The target is an RNA-binding S4 domain-containing protein from Alphaproteobacteria, or possibly one domain of it: MKAGQLRLDKWLWFARFARTRSLAARLVGDGHVRINGKRAEAPAKGVCVGDVVTVAAAHATMSVRILALGERRGPAPEARRLYADLSAPDAAGDSNPDASPDHSLESL

The starting binder is a nanobody, numbered sequentially rather than by an antibody scheme: EVQLLESGGGEVQPGGSLRLSCAASGFTVSDSDMSWYRQAPGKQREWVSTIEDDGNIFYAESVKGRFTISRDNAKNTLYLQMSSLRAEDTAVYYCAKEEEYDGIIIGNGNFYWGQGTLVTVKP

Backbone model:
């Protein structure tokens, strides 16, 4: 793994998108995860700060920008600092949304 | 149905101690990541502590060394032992369980919450 990269499955687990690393790997292997708009083909695919990850589960879809790769799977507030939520404004009173939600739209 | 019921709050003097309890039903506490949060009037809800299903424990820096999270698996109950209480610890304390679907956590930390229990540390 190159410097400044982390495996996609490990990052998903650090960021608390899945309870276990094996579930994170299955999520990728089943075709439910995209990196920068392209379907990830392998759980070991490297991700970097700035990448956009989209996770599409049966119950919800979420897009995030990686802010940090992390050093461990910590509690929810630590995991929340690893990414910016690009999918929706903060409707539930959770942490703040991302810093640049509509960058790709240019309709501003 | 997931339910969480906090108890044990009350008024204490600075330096005092309280033990909060969270009785859980509809799931097994030891199979879940369980957390305490608190909310002072006019402030955002603040994370306090987490115990994970594998026993790993985390504390917010502001409570480290003063609060102890634990659980009793036979009673399906989460605890927060609070010592050396300060005026800044005055808040409604909430027990929280992270929402998941088949081990997948989507929605950026959606939680089940209890009703809360008030802790007041008198000046």
């Amino acid at each position: 793994m190159k410097a400044g990269q982390l495996r996609l499955d490990k990052w998903l687990w650090f960021a608390r998108f899945a309870r276990t690393r094996s579930l994170a790997a299955r999520l990728v292997g089943d075709g439910h995860v995209r990196i920068n708009g392209k379907r990830a083909e392998a759980p070991a695919k490297g991700v970097c700060v700035g990448d956009v990850v989209t996770v599409a589960a049966a119950h919800a879809t979420m897009s995030v920008r990686i802010l940090a790769l992390g050093e461990r799977r910590g509690p929810a507030p630590e995991a929340r600092r690893l990414y910016a939520d690009l999918s929706a404004p903060d409707a539930a009173g959770d942490s703040n949304p991302d810093a640049s939600p509509d960058h790709s739209l240019e309709s501003l | 149905e997931v339910q969480l019921l906090e108890s044990g709050g009350g008024e204490v003097q600075p330096g005092g101690s309280l033990r909060l309890s969270c009785a859980a039903s509809g799931f097994t506490v030891s199979d879940s990541d369980m957390s305490w949060y608190r909310q002072a009037p006019g402030k955002q809800r603040e994370w306090v502590s987490t115990i994970e299903d594998d026993g790993n424990i985390f504390y917010a820096e502001s409570v480290k060394g003063r609060f102890t999270i634990s659980r009793d698996n036979a009673k399906n109950t989460l605890y927060l032992q609070m010592s050396s209480l300060r005026a800044e610890d005055t808040a409604v304390y909430y027990c929280a369980k992270e929402e998941e679907y088949d081990g997948i956590i989507i929605g950026n930390g959606n939680f089940y919450w209890g009703q809360g229990t008030l802790v007041t540390v008198k000046p």

Structures and outcomes alike are computed, with each verdict coming from a modelled interface rather than an experiment.

The site combines charge with hydrophobic surface. Target arginines R16, R19 and R73 meet acidic residues from the binder's three CDR loops. Isoleucines in CDR3 lie against target F17, L23, L27, V55 and A57, while binder W47 and F58 cover the target stretch from R72 to P77. Each mutant is built on the best design so far, the incumbent, and compared with it.

The first mutant combines E52D, D53T and N110G. In CDR2, E52 forms salt bridges with target R16 and R73, and D53 with target R19; N110 in CDR3 has no steady partner. The ranking is about unchanged, and the starting design stays. None of the new residues holds a contact, and packing on target V55 and Y83 also lapses, so these CDR2 salt bridges appear dispensable.

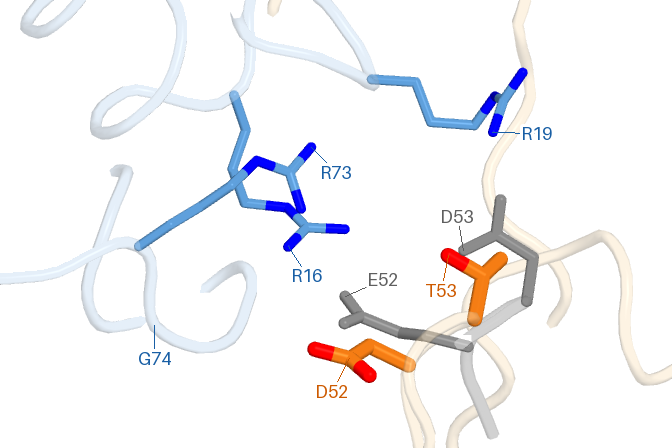
E52D and D53T near target R16, R19 and R73, with old side chains in gray, new ones in orange and target residues in blue. Here and below, any dashes link polar atoms that lie close in one sampled model; only those that persist from model to model count as bonds in the text.

E98Q and I104M alter CDR3, where E98 pairs with target R16 and I104 rests on the target's helical L23 and L27. Predicted binding is weaker. The binder shifts, Q98 only grazes target A76, and M104 lies against target L27 and A57. Neutralizing an arginine's partner is a plausible cost, though the more flexible methionine may contribute.

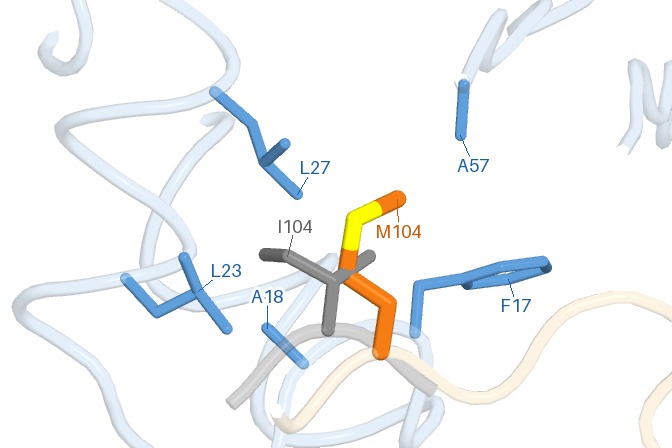
I104M beside target L23, L27 and A57.

D33R reverses a CDR1 charge that pairs with target R16 and R73, while D102G removes a CDR3 side chain that brushes target L23. This mutant ranks far worse and cannot be placed reliably on the target. Repulsion is the likely problem, since an arginine now sits where the target presents arginines of its own.

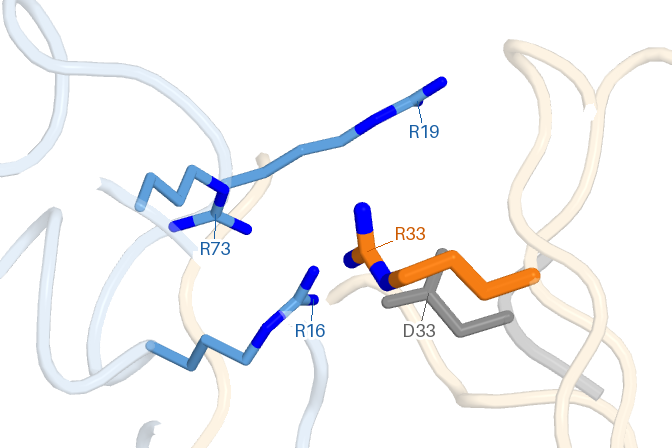
D33R with target R16, R19 and R73.

E52D returns alongside F58Y, shortening the partner of target R16 and R73 and adding a hydroxyl to the CDR2 ring that covers target R72, G74 and P75. Predicted affinity is lower. D52 loses the salt bridges, Y58 keeps only target P75, and binder N108 stops packing against target Y83. Since E52D was tolerated earlier, suspicion falls on the tyrosine.

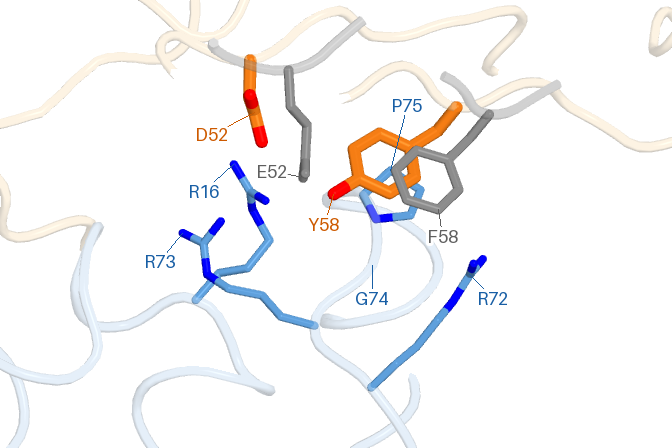
F58Y and E52D near target R16 and the loop from R72 to P75.

Next come F58H, D102L and N108P. F58 covers the target loop around G74, D102 skims target L23, and N108 in CDR3 sits against target M62, R80 and Y83, hydrogen bonding to the tyrosine. Predicted binding is far weaker. With no trustworthy pose, the cause is open: histidine offers a smaller, more polar ring, but the other replacements could matter too.

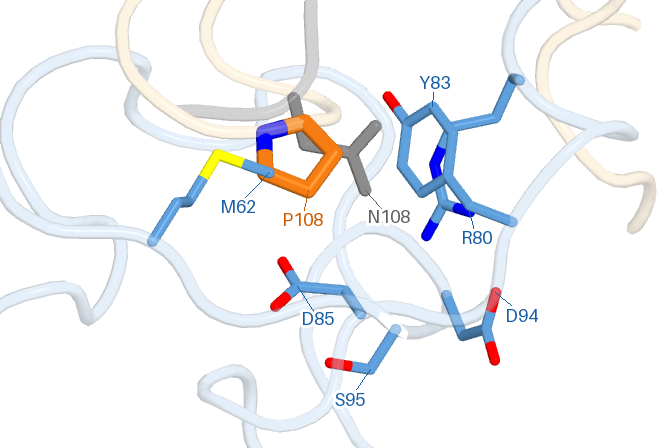
N108P with target M62, R80 and Y83.

S32R, G103A and I104V change a CDR1 serine without a steady contact, a glycine whose backbone hydrogen bonds to that of target R19, and the isoleucine on target L23 and L27. The mutant ranks far worse, and its placement is uncertain. Backbone pairing may require a close approach or a conformation that glycine allows most easily.

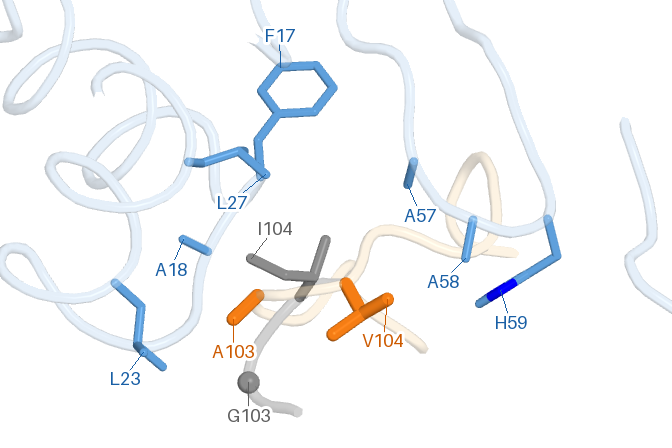
I104V and G103A among target F17, A18, L23 and L27.

I104V appears again, now with E100Y, which replaces a CDR3 glutamate paired with target R19. This mutant is predicted to bind more weakly. In a shifted pose, Y100 lies against R19 and hydrogen bonds to target R16 and R73, while V104 retains target L23 and L27. The new hydrogen bonds may not repay the lost charge and smaller hydrophobic side chain.

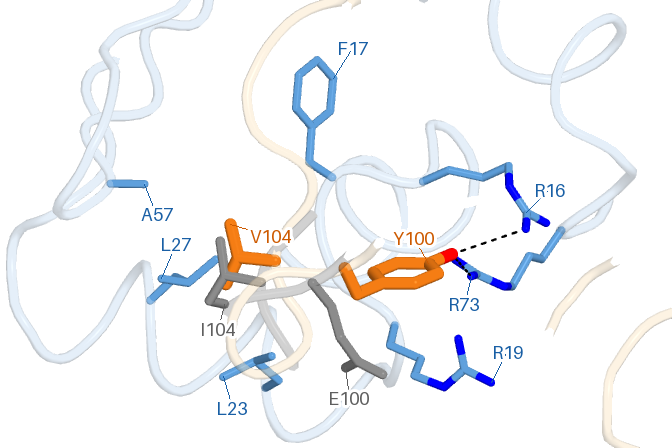
I104V and E100Y with target R16, R19, L23, L27 and R73.

G103L, N108Y and G109E all enlarge CDR3 residues. G103 pairs with the target backbone at R19, N108 nestles against target M62, R80 and Y83, and G109 just reaches R80. Predicted affinity is far lower, and no dependable pose emerges. Replacing both glycines could distort the loop, and the added bulk may simply not fit.

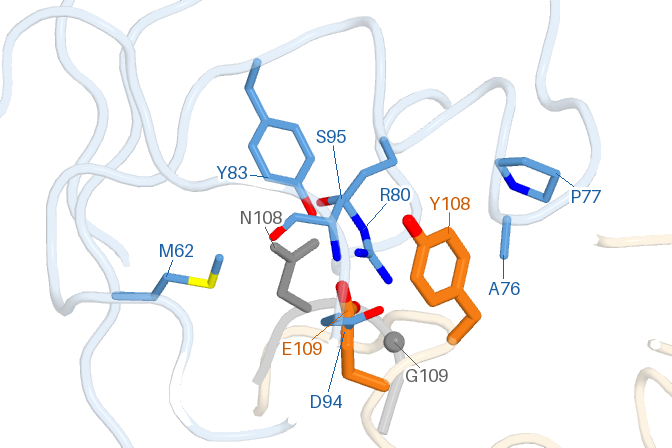
N108Y and G109E laid onto the earlier design's pose, near target M62, R80 and Y83.

Another mutant joins E52D, F58G and N108P, at positions facing the target's R16 and R73, its loop around G74, and its M62, R80 and Y83 patch, respectively. It ranks far worse, leaving no reliable contacts to inspect. Deleting the phenyl ring is a reasonable suspect, because glycine has no side chain to cover that loop.

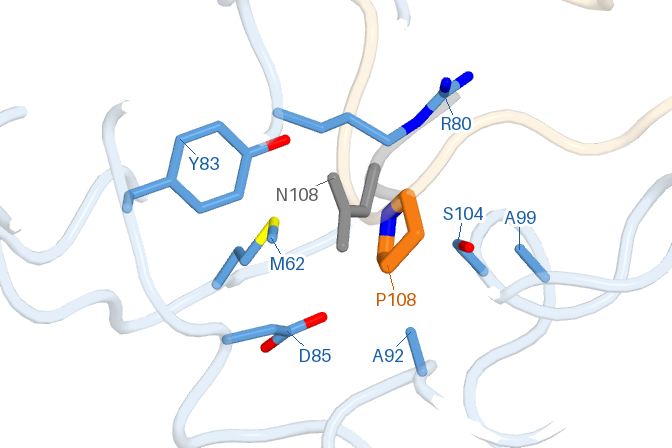
N108P near target M62, R80, Y83 and D85.

Y101S takes away a CDR3 ring that leans on target H59, and G107W adds one where glycine lightly touches target M62. Predicted binding is much weaker, with the binder's position unresolved. Either lost aromatic packing or crowding by tryptophan could be responsible.

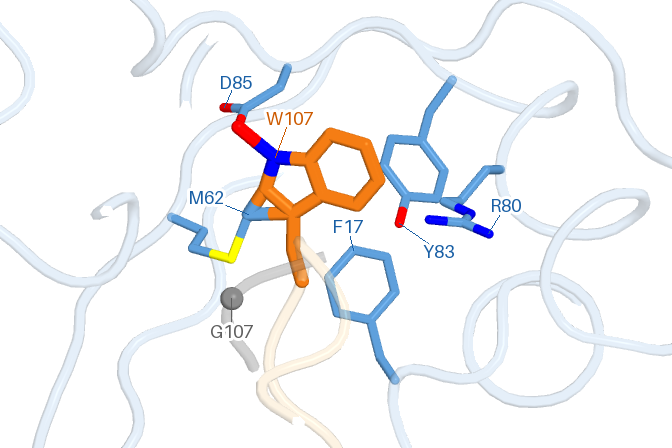
G107W beside target F17, M62, R80 and Y83.

E100D, G103W and I105Q surround target R19: E100 supplies a salt bridge, G103 a backbone hydrogen bond and I105 packing. I105 also lies against target F17 and bonds to its backbone. The mutant ranks far worse and finds no convincing pose. A bulky residue at 103 and a polar one at 105 could each disrupt this closely fitted segment.

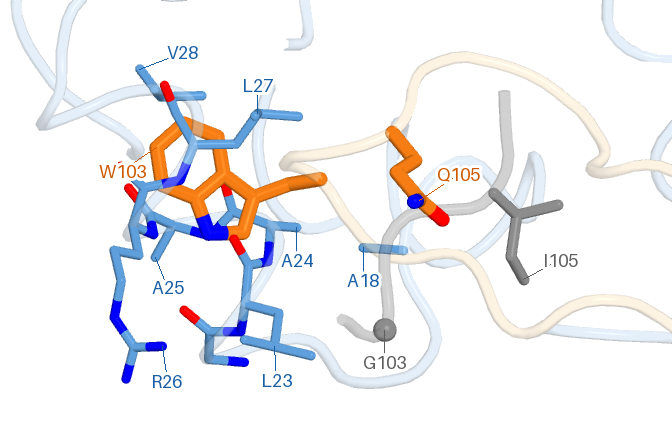
G103W and I105Q laid onto the earlier design's pose, near target A18, L23 and L27.

Y101N, I104L and I106T change the residues resting on target H59, on target L23 and L27, and on target V55, A57 and A60, respectively. Predicted affinity is far lower, and the modelled arrangement is unreliable. Asparagine and threonine are smaller and more polar than what they replace, which probably suits this largely nonpolar surface poorly.

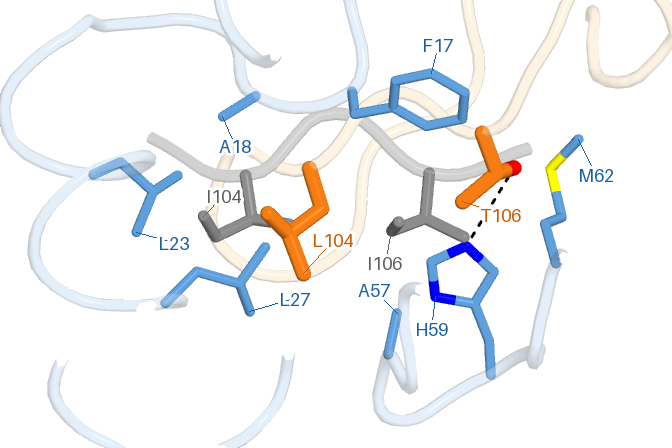
I104L and I106T among target L23, L27, A57 and H59.

V29F changes a CDR1 residue with no steady target contact, and N108P again replaces the asparagine that hydrogen bonds to target Y83. The pair ranks better and becomes the incumbent. P108 rests against target R80 and Y83 without that bond, while F29 still has no partner. Proline may stiffen CDR3, or phenylalanine may steady CDR1; the contacts alone do not explain the gain. The earlier losses with N108P now seem more likely to reflect its companions.

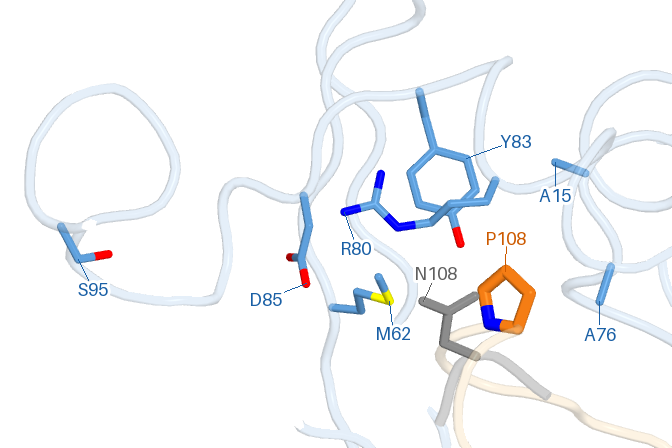
N108P against target M62, A76, R80 and Y83.

On this incumbent, D102K reverses the charge at the fringe of target L23, and P108D replaces the proline on target R80 and Y83. Predicted binding is weaker. K102 remains peripheral, and D108 merely brushes R80 without forming a salt bridge. Packing at 108 seems more useful than an opposite charge near that arginine.

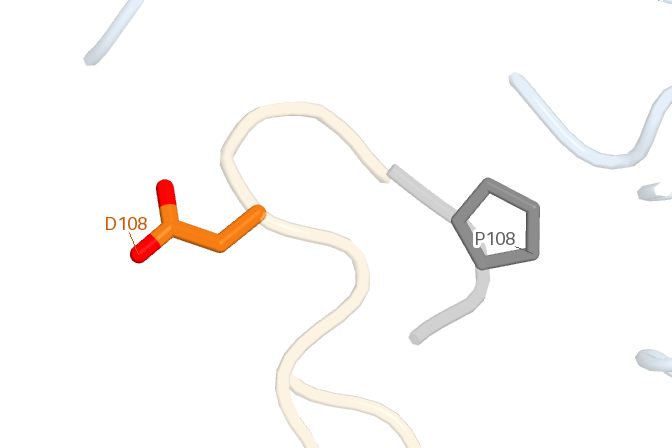
P108D, with the old binder laid onto the new pose.

F58Y, I105L and I106L are chemically conservative. F58 covers target R72, G74 and P75, I105 engages target F17, and I106 now spans target V55, A57, H59, A60 and M62. The mutant is predicted to bind far more weakly. L105 keeps its backbone bond and adds target R16 and A18, but L106 loses V55 and A57, and Y58 loses G74. Shape appears to matter here as well as hydrophobicity.

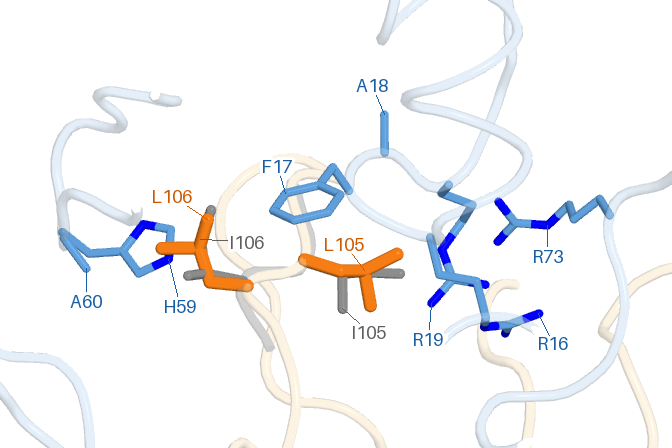
I106L and I105L with target R16, F17, A18, H59 and A60.

S32H, E52D and E100D enlarge an unengaged CDR1 serine and shorten the glutamates paired with target R16 and R73 (E52) and target R19 (E100). Predicted affinity is higher, and all three replacements carry forward. The pose shifts and H32 settles against R19, although both shortened acids lose their salt bridges and binder I104 leaves target L23. Histidine packing along the arginine may outweigh those losses, but its effect is not isolated.

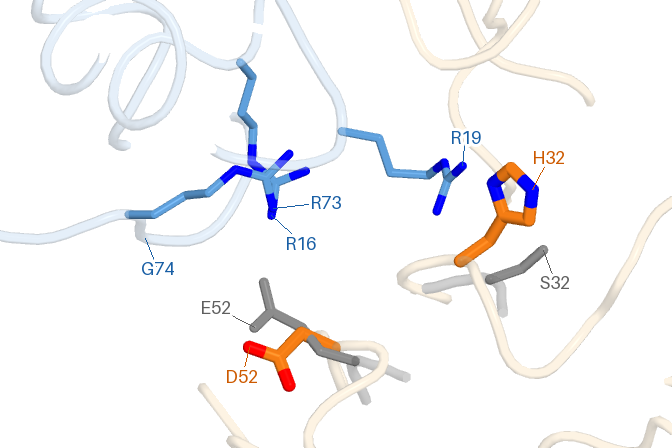
E52D and S32H near target R16, R19 and R73.

F58Y, I104Q and P108Q add polarity where F58 meets the target loop around G74, I104 now meets target L27 and H59, and P108 meets target M62. The result ranks far worse, with no credible pose. Glutamine is probably a poor match for these nonpolar contacts, and the tyrosine again accompanies a loss.

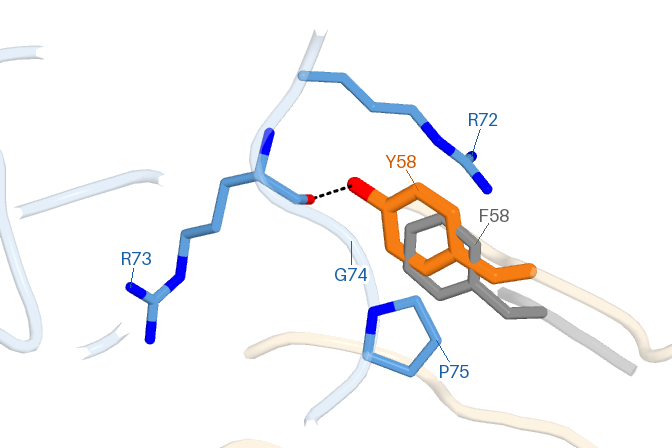
F58Y beside target R72, R73, G74 and P75.

I105V trims the side chain lying on target R16 and F17, while G109L adds one at the edge of target R80. Predicted affinity is lower. V105 keeps the backbone bond to F17 but loses its packing. As the pose shifts, L109 gains a hold on R80, and binder I104 and I106 pick up target A18 and T61. These additions may not compensate for the looser fit at 105.

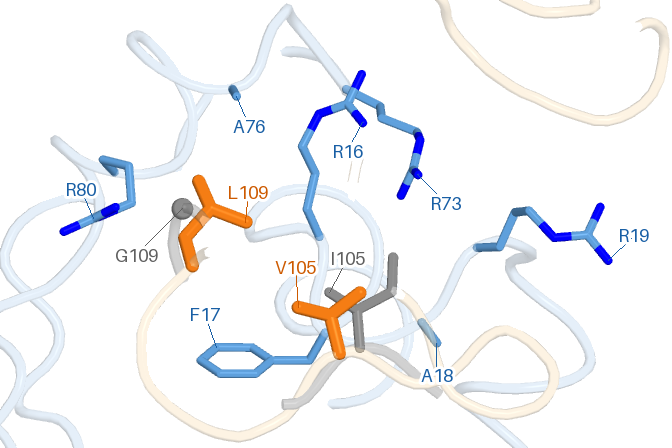
I105V and G109L with target R16, F17 and R80.

D53I, D54G and D102L remove three aspartates. In this incumbent, D53 and D54 of CDR2 have no steady partners, and D102 only skims target L23. The mutant is predicted to bind more tightly and takes over. I53 grazes target T20, G54 stays unengaged and L102 remains marginal, but the pose shifts and binder D100 gains a salt bridge to target R19. Shedding unpaired charges may lower the cost of displacing water or let the loops settle differently.

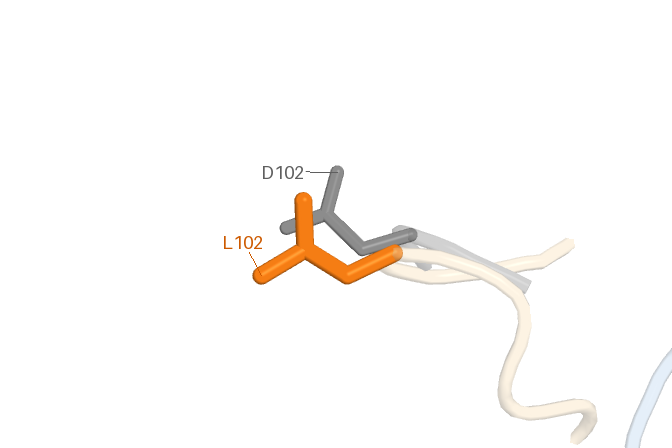
D102L in the binder.

That mutant is the best overall, ranking far better than the start with a confidently predicted interface. It carries V29F, S32H, E52D, D53I, D54G, E100D, D102L and N108P.

Its sequence is: EVQLLESGGGEVQPGGSLRLSCAASGFTFSDHDMSWYRQAPGKQREWVSTIDIGGNIFYAESVKGRFTISRDNAKNTLYLQMSSLRAEDTAVYYCAKEEDYLGIIIGPGNFYWGQGTLVTVKP

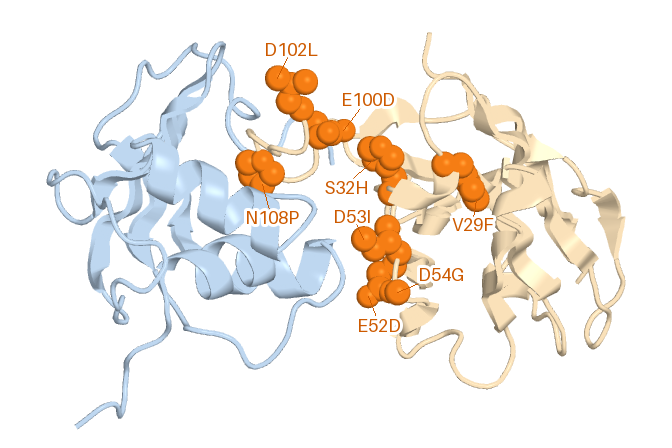
The whole final complex, with the target in pale blue, the binder in pale orange and side chains that differ from the start as orange spheres.

Against this target, the predictions favor well-placed acids: binder D33 facing target R16 and R73, E98 facing R16, and D100 facing R19, which binder H32 and the backbone of D31 also contact. Acids at binder positions 53, 54 and 102 appear expendable, as do the salt bridges from 52.

They also favor a closely fitted CDR3. Binder G103 and I105 pair with the target backbone at R19 and F17, while isoleucines 104, 105 and 106 cover target L27, F17 and the V55, A57 and A60 patch. Around this core, binder Y101 meets target H59, a compact P108 suits target M62, R80 and Y83, and the rings of W47 and F58 cover the region around target P75.

Because replacements always come in groups, the lessons for single positions remain inferences. The predictions argue against reversing the charge at binder 33, neutralizing 98 or 100, replacing F58 or Y101, enlarging glycines 103, 107 and 109, or exchanging the CDR3 isoleucines, even for leucine or valine.